# Fitting an antibody Fv to a bacterial prolyl isomerase

The site on this bacterial peptidyl-prolyl cis-trans isomerase poses a mixed chemical problem. Aromatic and aliphatic side chains offer nonpolar surface, but they lie among charged residues and loops with exposed peptide groups. A binder has to cover the greasy parts while compensating any polar group that it takes away from water.

Target sequence: MKRMKQLFLTLSFFFFVTGLSAEELLIQDTKQGLGKEAIRGTTVVVHYTGKLTNGKVFDSSVDRGEPFSFQLGQGQVIQGWERGIMGMKEGGKRKLTIPPKYGYGDRAVGPIPANSTLVFDVELIKVK

Starting Fv: VH: EVQLVESGAEVKKPGSSVKVSCKASGDTFSTSFISWVRQAPGQGLEWMGGIYGLNGAANYAQKFQGRVTITADESTSTAYMELSSLRSEDTAVYYCARKRFIFRATKVISTPMDVWGQGTTVTVSS VL: QSALTQPASVSGSLGQSVTISCTGSSSNNIGNTKVSWYQQHPGKAPNLMIYDSNRPSGVSNRFSGSKSGNTASLTISGLQAEDEADYYCSSQLDSYTIVFGGGTKLTVL

Computed backbone of the complex, before any changes:
């Protein structure tokens, strides 16, 4: 009885910790857009704020006052953006939790450590 | 409205150390790289090193390795540069300057030094 | 010795154009880097004028930057008295190293 309970609790804790390392891209709509849909091949204009999981901001187009424009599906951005912005509609907002394999992977990039999970708040301003 | 304000002028003796502060306002410190650049009288600009606001990692120019220590305090949005074993040729104006990094492509893109402090004059004389 | 080579001085008359060069070496090649240009008036901090071919907000369109091979150029058209200053080119040669040119004194005649 005690050994089975301890093993079950250990497995549950290990599974929960593994789930928190989040190997999946998490896409959370925080505001639904009503305009044009961002699909492959369209040019999108976004505002974004990128954070580490400890809440520290490493980049923000909002702080710069300059929206960022790019073409979806052309490999111009990290995979977490390609997949996470696809299907947004103008005026929409999303929170993207991007595990390393959809971000910068197992190498450090400037001040961003290797194997970092990235959290982006993205607002889709315009689809061209 | 991003501003960098440096500490006041210093007069130092040879062999001592100086510590110059650079307080940032109007911006998110964690997105910045604060560079230190000096200029001796009648001379050009010379990069000494810098520090990432995000994680406090510092890079140093080879010439200054071992004599310069660059630190940051995120809670006060302040970077510091300490130069030790001062000599007369260290007499200069010491500037701090801000760079940013952009993280939305497969590579990091750095900006130029777009915001500068007013400069701190350090005079080393016996 | 500066990592990037600039002429020590250039001059031009009011209303004319001048070009200031910035040349790398084999060990400090700027052909595949972005070059920035800073203006410095006496007793003042440097001010960013040009980053690659882009002009920051608030910088006069009389200032332009270009690059060909291992040489970057700053061109100032319609010279005005306030353009008289020192000009420095700069580049980041790798993820750890920032270098400056030796500076160019621009005299407006």
């Amino acid at each position: 009885m005690k050994r089975m309970k301890q093993l079950f609790l250990t497995l549950s804790f290990f599974f929960f910790v593994t789930g928190l390392s989040a190997e999946e891209l998490l896409i959370q709509d925080t505001k639904q857009g009503l305009g044009k849909e961002a699909i492959r091949g369209t040019t999108v204009v976004v505002h974004y704020t990128g954070k580490l999981t400890n809440g520290k901001v490493f980049d923000s187009s909002v702080d710069r006052g300059e929206p960022f424009s790019f073409q979806l599906g052309q490999g111009q951005v990290i995979q977490g953006w390609e997949r996470g912005i696809m299907g947004m509609k103008e005026g929409g907002k999303r929170k993207l939790t991007i595990p390393p394999k959809y971000g910068y992977g197992d190498r450090a990039v400037g001040p961003i450590p290797a194997n970092s999970t990235l959290v982006f708040d993205v607002e889709l301003i315009k689809v061209k | 409205e991003v501003q960098l304000v440096e500490s006041g002028a210093e007069v130092k003796k040879p062999g001592s150390s100086v510590k110059v502060s650079c307080k940032a306002s109007g911006d998110t410190f964690s997105t910045s790289f604060i560079s230190w650049v000096r200029q001796a009288p009648g001379q050009g600009l010379e990069w000494m090193g810098g520090i990432y606001g995000l994680n406090g990692a510092a890079n140093y120019a080879q010439k200054f390795q071992g004599r310069v220590t660059i630190t940051a305090d995120e809670s006060t949005s302040t970077a510091y540069m300490e130069l030790s074993s001062l000599r007369s040729e260290d007499t200069a104006v010491y500037y701090c300057a801000r760079k940013r990094f952009i993280f939305r492509a497969t590579k990091v893109i750095s900006t130029p030094m777009d915001v500068w402090g007013q400069g701190t004059t350090v005079t080393v004389s016996s | 010795q500066s990592a990037l080579t600039q002429p020590a001085s250039v001059s031009g008359s009011l209303g004319q154009s001048v070009t200031i060069s910035c040349t790398g070496s084999s060990s400090n090649n700027i052909g595949n880097t972005k070059v920035s240009w800073y203006q410095q008036h006496p007793g003042k901090a440097p001010n960013l004028m040009i980053y690659d071919s882009n002009r920051p907000s608030g910088v006069s369109n009389r200032f332009s930057g270009s690059k060909s091979g291992n040489t970057a150029s700053l061109t100032i058209s319609g010279l005005q008295a306030e353009d008289e200053a020192d000009y420095y080119c700069s580049s980041q040669l790798d993820s750890y190293t920032i270098v400056f040119g030796g500076g160019t004194k621009l005299t407006v005649l």

All structures and outcomes here are computed, and none has been checked by experiment. Numbering runs sequentially along each chain, with no antibody scheme applied. Binder residues carry the prefix VH or VL, and numbered residues without one belong to the target.

In the starting model, CDR-H3 places VH Phe103 among Phe58, Tyr104 and the loop from Val109 to Ile112. CDR-H2 rests on Pro111, and the framework residue VH Glu74 forms a salt bridge with Lys56. Each candidate is made from, and compared with, the best design so far, which is called the baseline.

## 1. VH F103M

Here VH F103M is examined. The phenylalanine lies against Phe58, Asp59, Tyr104, Val109, Pro111 and Ile112, and its backbone hydrogen-bonds to Asp59. Predicted binding is essentially unaffected, so the baseline stands. Methionine keeps everything except the packing against Asp59, which suggests that nonpolar bulk matters more than aromaticity.

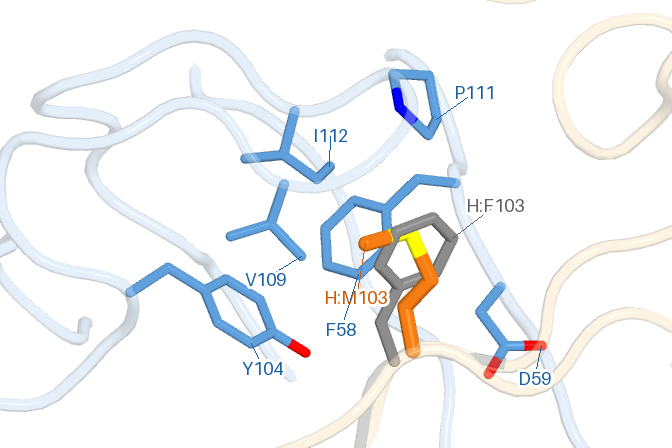
VH F103M, with the old side chain gray, the new one orange, and target residues including Phe58, Tyr104 and Pro111 blue. Here and below, any dashes link polar atoms that lie close in one sampled model; some don't hold up in repeat predictions, and the text doesn't count them.

## 2. VH L54A

VH Leu54, in CDR-H2, touches Leu52, Lys56, Phe58 and Pro111. Trimming it to alanine is expected to leave the complex about as stable, and leucine stays. Alanine keeps the Pro111 contact and a backbone hydrogen bond to Lys56. The pose shifts, exchanging contacts at Val57 and Arg64 for others at Tyr48 and Gly110, which may offset the lost packing.

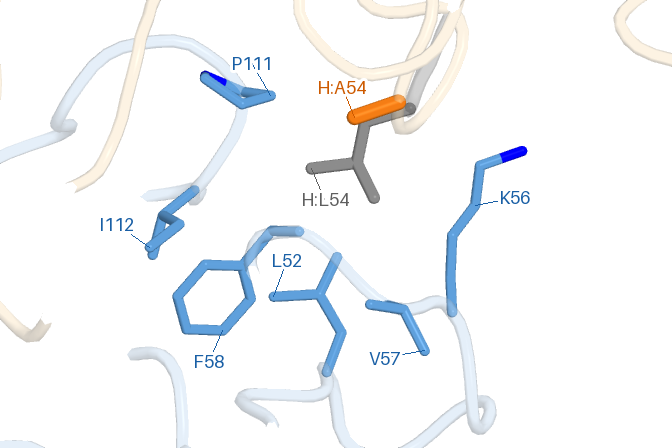
VH L54A beside Leu52, Lys56, Phe58 and Pro111.

## 3. VH F103K

This candidate puts lysine where VH Phe103 meets Phe58, Pro111 and their neighbours. The result is a large loss of predicted binding, and the substitution is dropped. The model cannot place this Fv reliably, so there are no new contacts to read. A likely cause is the cost of burying a charge in mostly nonpolar surroundings.

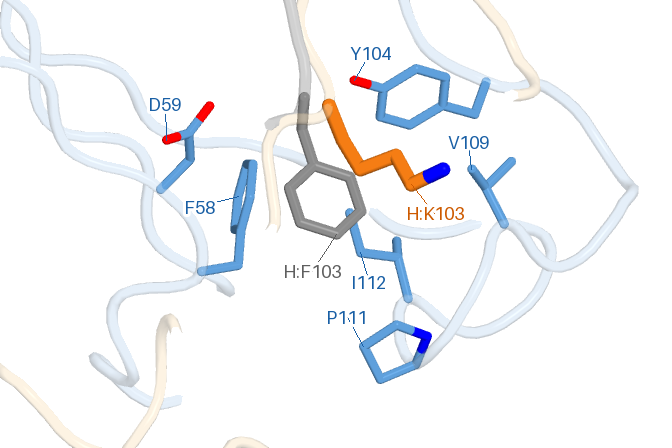
VH F103K with Phe58, Asp59, Pro111 and Ile112.

## 4. VH A105G

VH Ala105, in CDR-H3, makes a backbone hydrogen bond to Tyr104. Changing it to glycine greatly increases predicted affinity, and this candidate becomes the baseline.

In a shifted pose, the glycine backbone bonds to Tyr48, while neighbouring VH Thr106 settles against Ile78 and Trp81 and hydrogen-bonds to the Ile78 backbone. Contacts with Val57 and Leu52 are given up. Losing the methyl group, or gaining backbone freedom, probably lets the loop seat better.

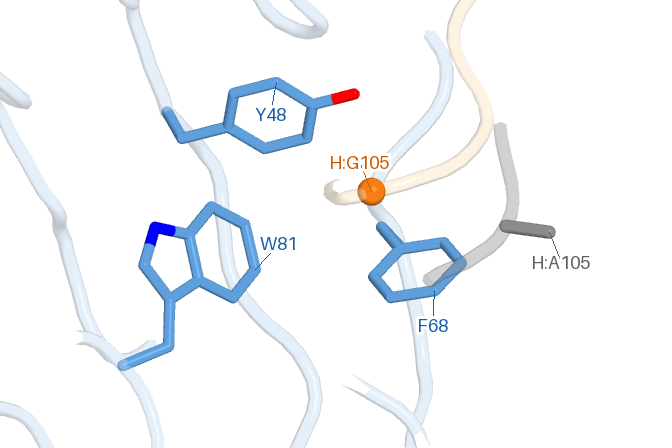
VH A105G near Tyr48, Phe68 and Trp81, with the old binder laid onto the new pose.

## 5. VH Y52V

Next comes VH Y52V, which replaces a CDR-H2 ring lying on Gly110 and Pro111. Modelled binding is enhanced, and valine is carried forward. It touches only Pro111, but VH Leu54 regains Leu52, VH Asn55 reaches Pro113 and VH Phe101 meets Gly110. The smaller side chain seems to let its neighbours close in.

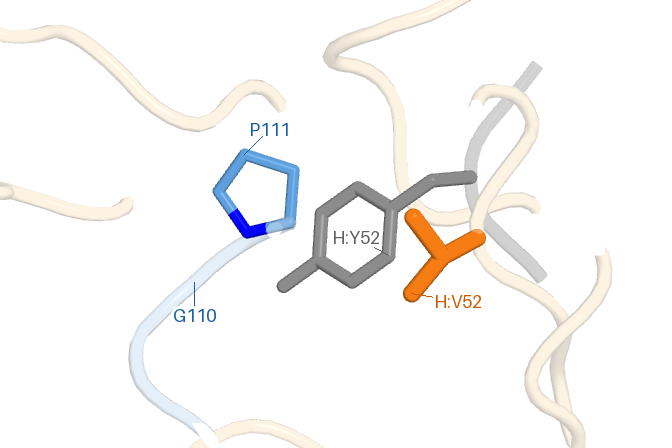
VH Y52V against Gly110 and Pro111.

## 6. VH T106N

VH Thr106 sits against Ile78 and Trp81, bonding to the Ile78 backbone through its hydroxyl and to Tyr104 through its own backbone. Asparagine here is expected to weaken the complex severely and is not kept.

The pose moves, and asparagine bonds instead to the backbone of Gly75 and Gln76. It touches Val77 and Ile78 but not Trp81, and the bond from VH Gly105 to Tyr48 disappears. Threonine's compact pairing of hydroxyl and methyl probably suits a spot that is both polar and greasy.

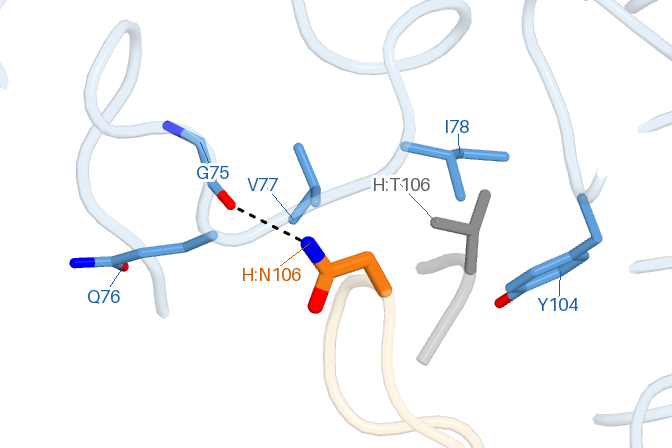
VH T106N near Gly75, Gln76 and Ile78, with the old binder laid onto the new pose.

## 7. VH K107Q

Glutamine replaces VH Lys107, a CDR-H3 residue that leans on Gln76. The computed result is parity with the baseline, which stays as it is. Glutamine only grazes Gln76, so neither that contact nor the positive charge appears to contribute much.

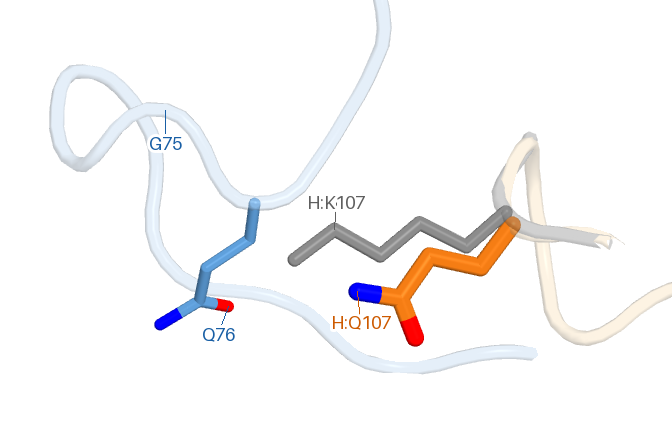
VH K107Q beside Gly75 and Gln76.

## 8. VH T106H

Here histidine is examined in place of VH Thr106, the partner of Ile78, Trp81 and Tyr104. Predicted binding is diminished, and threonine remains. Like asparagine, histidine bonds to the backbone of Gly75 and Gln76, while the Trp81 contact and the bonds to Ile78 and Tyr104 are lost. VH Gly105 also lets go of Tyr48. The new hydrogen bonds apparently do not repay the old ones.

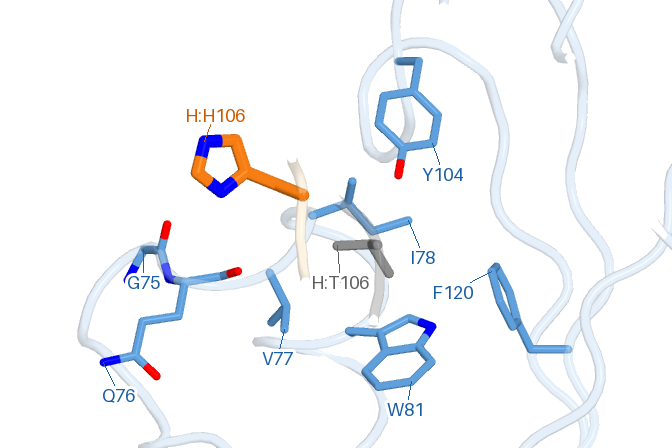
VH T106H with Gly75, Gln76, Ile78 and Trp81.

## 9. VH R104A

VH Arg104, in CDR-H3, makes only glancing contact with Phe68 in the baseline. Replacing it with alanine sharply decreases predicted affinity, so arginine is retained. No dependable binding geometry emerges for the variant. The arginine's sparse contacts do not explain so large an effect, though an influence on loop shape is possible.

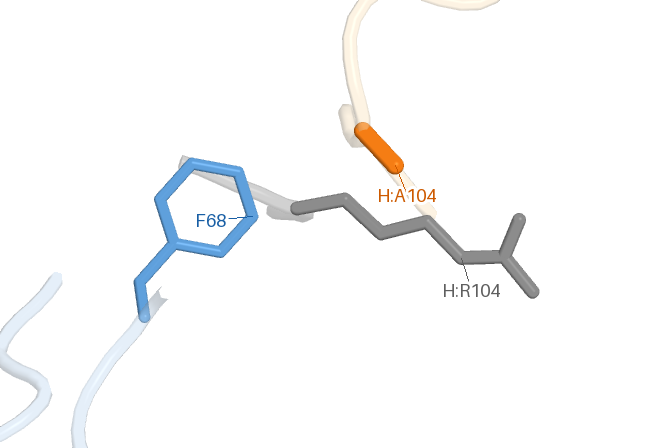
VH R104A near Phe68, with the variant laid onto the earlier design's pose.

## 10. VH L54I

VH Leu54 contacts Leu52, Lys56, Phe58 and Pro111. Its isomer isoleucine is expected to leave the strength of the complex about unchanged, and the baseline holds. Isoleucine loses Phe58 but keeps the rest, including the backbone bond to Lys56. As with alanine, side-chain shape seems to matter little here.

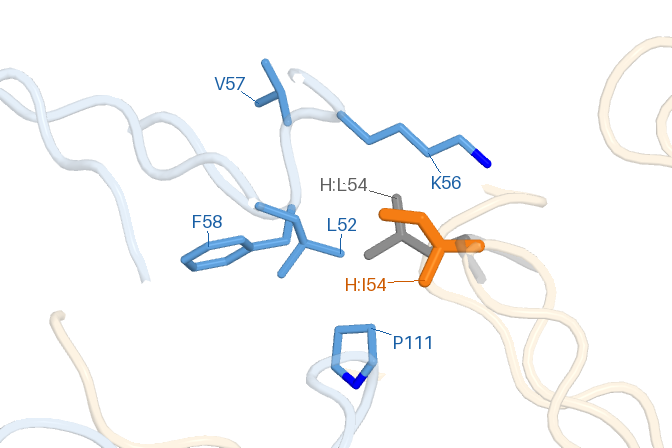
VH L54I among Leu52, Lys56, Phe58 and Pro111.

## 11. VH F103S

Serine takes the place of VH Phe103, which now rests on Phe58, Asp59, Pro111 and Ile112. The result is a loss of computed binding, and the candidate is set aside.

Serine touches Phe58 and makes a backbone bond to Asp59, but reaches neither Pro111 nor Ile112. The Fv shifts, gaining CDR-H1 hydrogen bonds while losing those from CDR-H3 to Tyr48 and Ile78. Taken with methionine and lysine, this points to a need for a large nonpolar side chain.

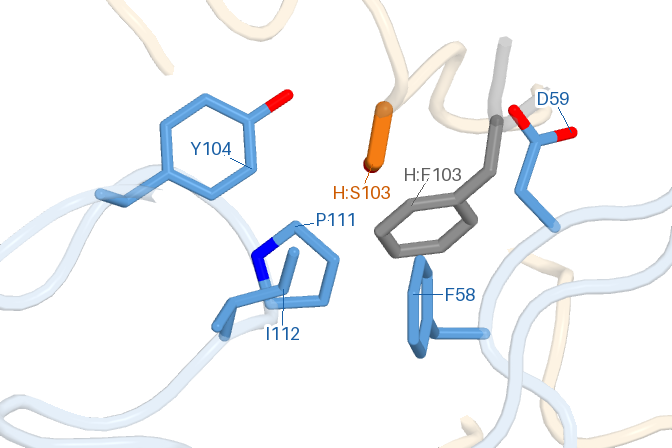
VH F103S near Phe58, Asp59 and Pro111, with the old binder laid onto the new pose.

## 12. VH R104Y

VH R104Y puts an aromatic ring where arginine brushes Phe68. The change greatly decreases modelled affinity and is not adopted. Tyrosine does pack against Phe68, but the pose shifts, and the bonds from VH Gly105 to Tyr48 and from VH Thr106 to Ile78 break. Since both replacements fare badly, arginine may help to position the loop indirectly.

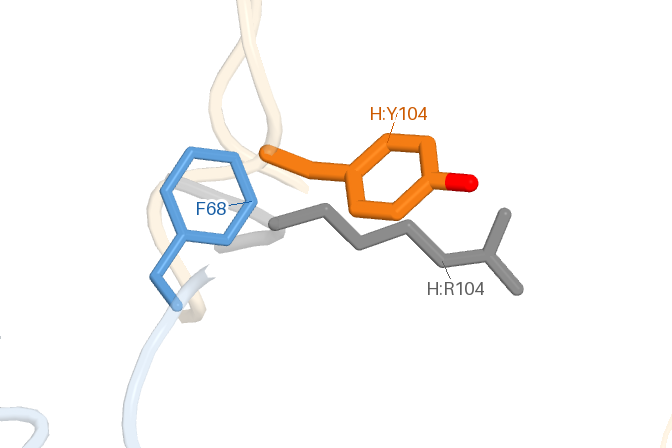
VH R104Y beside Phe68.

## 13. VH G105Y

Here tyrosine replaces VH Gly105, whose backbone bonds to Tyr48. Predicted binding is much diminished, so glycine stays. The ring finds Phe68 and Gln76, but the Tyr48 bond goes, as do contacts elsewhere with Pro113 and Ala108. Glycine outperforms both alanine and tyrosine, probably because a side chain here hinders the seating of the loop.

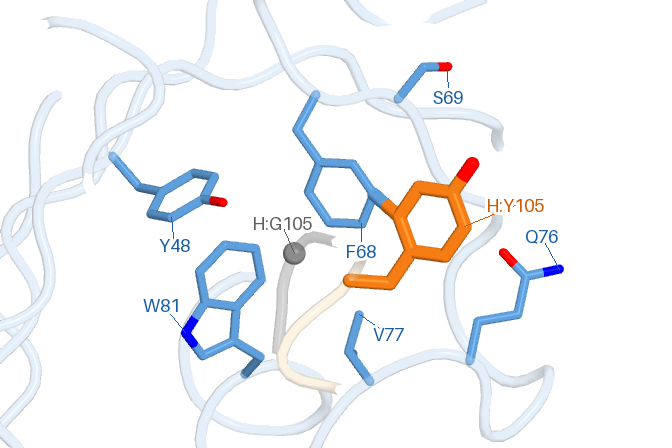
VH G105Y with Tyr48, Phe68 and Gln76.

## 14. VL S95D

VL Ser95, in CDR-L3, only skims Ala108 and Gly110. Aspartate in its place is expected to strengthen the complex, and it joins the baseline. The new side chain hydrogen-bonds to the Gly110 backbone. Presumably the carboxylate reaches an amide NH that the shorter serine cannot engage well.

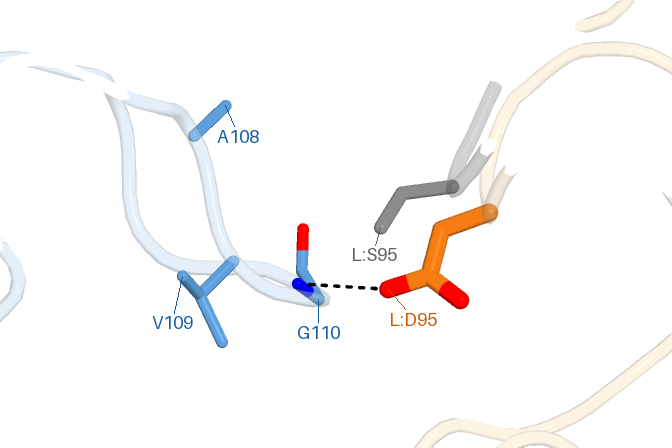
VL S95D beside Ala108, Val109 and Gly110.

## 15. VL Y96L

Neighbouring VL Tyr96 covers Ala108 and Gly110 and hydrogen-bonds to the backbone of Val109 and Gly110. For the leucine candidate, the result is a large loss of predicted binding, and tyrosine is kept. Leucine makes no persistent contact with the target, plausibly because it lacks both the reach of the ring and its hydroxyl.

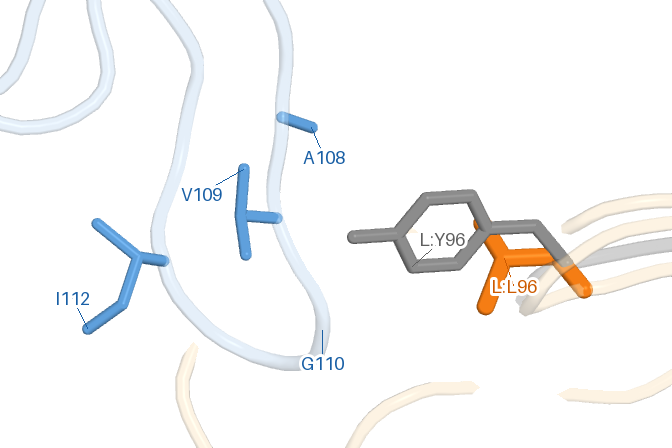
VL Y96L with Ala108, Val109, Gly110 and Ile112.

## 16. VH T106H

VH T106H returns, now alongside VL Asp95. In this baseline, threonine touches Val77, Ile78 and Trp81 and bonds to Ile78 and Tyr104. The change again decreases predicted affinity and is discarded. Histidine once more turns to the Gly75 and Gln76 backbone. This time the Tyr48 bond survives, which suggests that the penalty comes from losing threonine's own interactions.

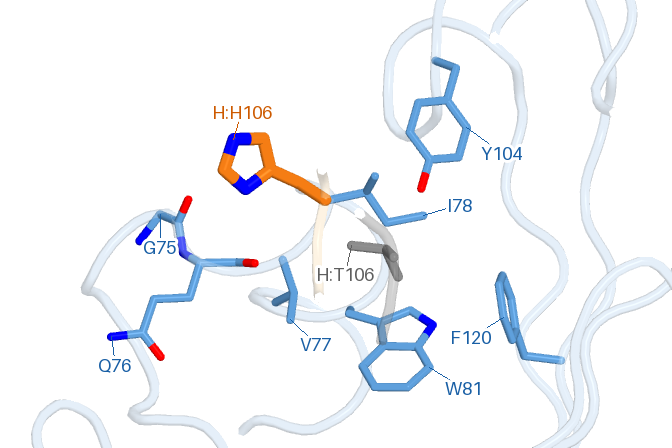
VH T106H among Gly75, Gln76, Val77, Ile78 and Trp81.

## 17. VH L54G

Here VH L54G is examined, removing a side chain that now touches Lys56 and Pro111. Computed binding is practically unaffected, and the baseline keeps leucine. Glycine preserves the backbone bond to Lys56, and VH Thr31 picks up a contact with Pro111. Every residue tried here keeps that bond, which may explain the tolerance.

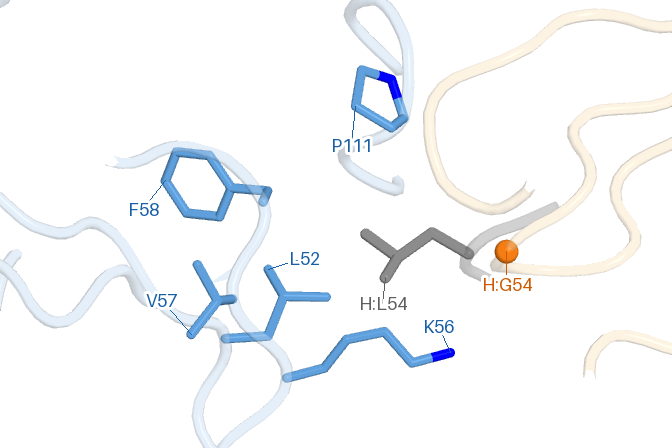
VH L54G near Leu52, Lys56, Phe58 and Pro111.

## What this target wants from a binder

The best design carries VH Y52V, VH A105G and VL S95D. Its interface is modelled with confidence, and its predicted binding is far better than that of the starting Fv.

Final Fv: VH: EVQLVESGAEVKKPGSSVKVSCKASGDTFSTSFISWVRQAPGQGLEWMGGIVGLNGAANYAQKFQGRVTITADESTSTAYMELSSLRSEDTAVYYCARKRFIFRGTKVISTPMDVWGQGTTVTVSS VL: QSALTQPASVSGSLGQSVTISCTGSSSNNIGNTKVSWYQQHPGKAPNLMIYDSNRPSGVSNRFSGSKSGNTASLTISGLQAEDEADYYCSSQLDDYTIVFGGGTKLTVL

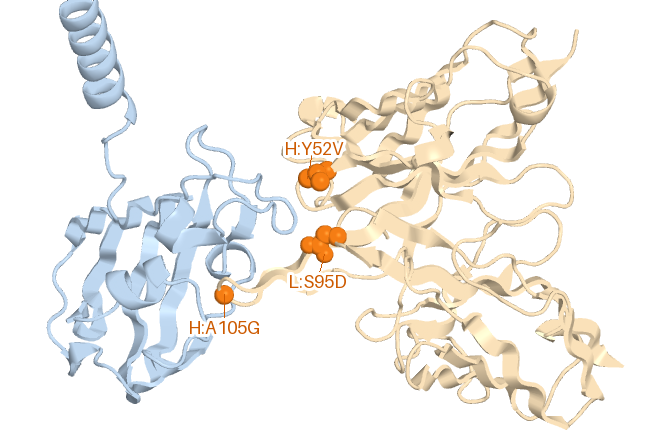
The whole final complex, with the target pale blue, the binder pale orange and the side chains that differ from the start as orange spheres.

The predictions favor a CDR-H3 that combines nonpolar packing with well-placed hydrogen bonds. That means phenylalanine or methionine at VH 103 against Phe58, Pro111 and Ile112, glycine at VH 105 beside Tyr48, and threonine at VH 106 against Ile78 and Trp81. Arginine is preferred at VH 104, although its contacts do not show why.

Along the target loop from Ala108 to Pro113, the models favor a compact valine at VH 52, with aspartate at VL 95 and tyrosine at VL 96 bonding to the exposed backbone. VH 54 and VH 107 tolerate the substitutions tried.

The predictions argue against a charged or small polar residue at VH 103, a side chain at VH 105, a larger polar one at VH 106, and leucine at VL 96. They also caution against replacing VH Arg104 merely because it appears to touch so little.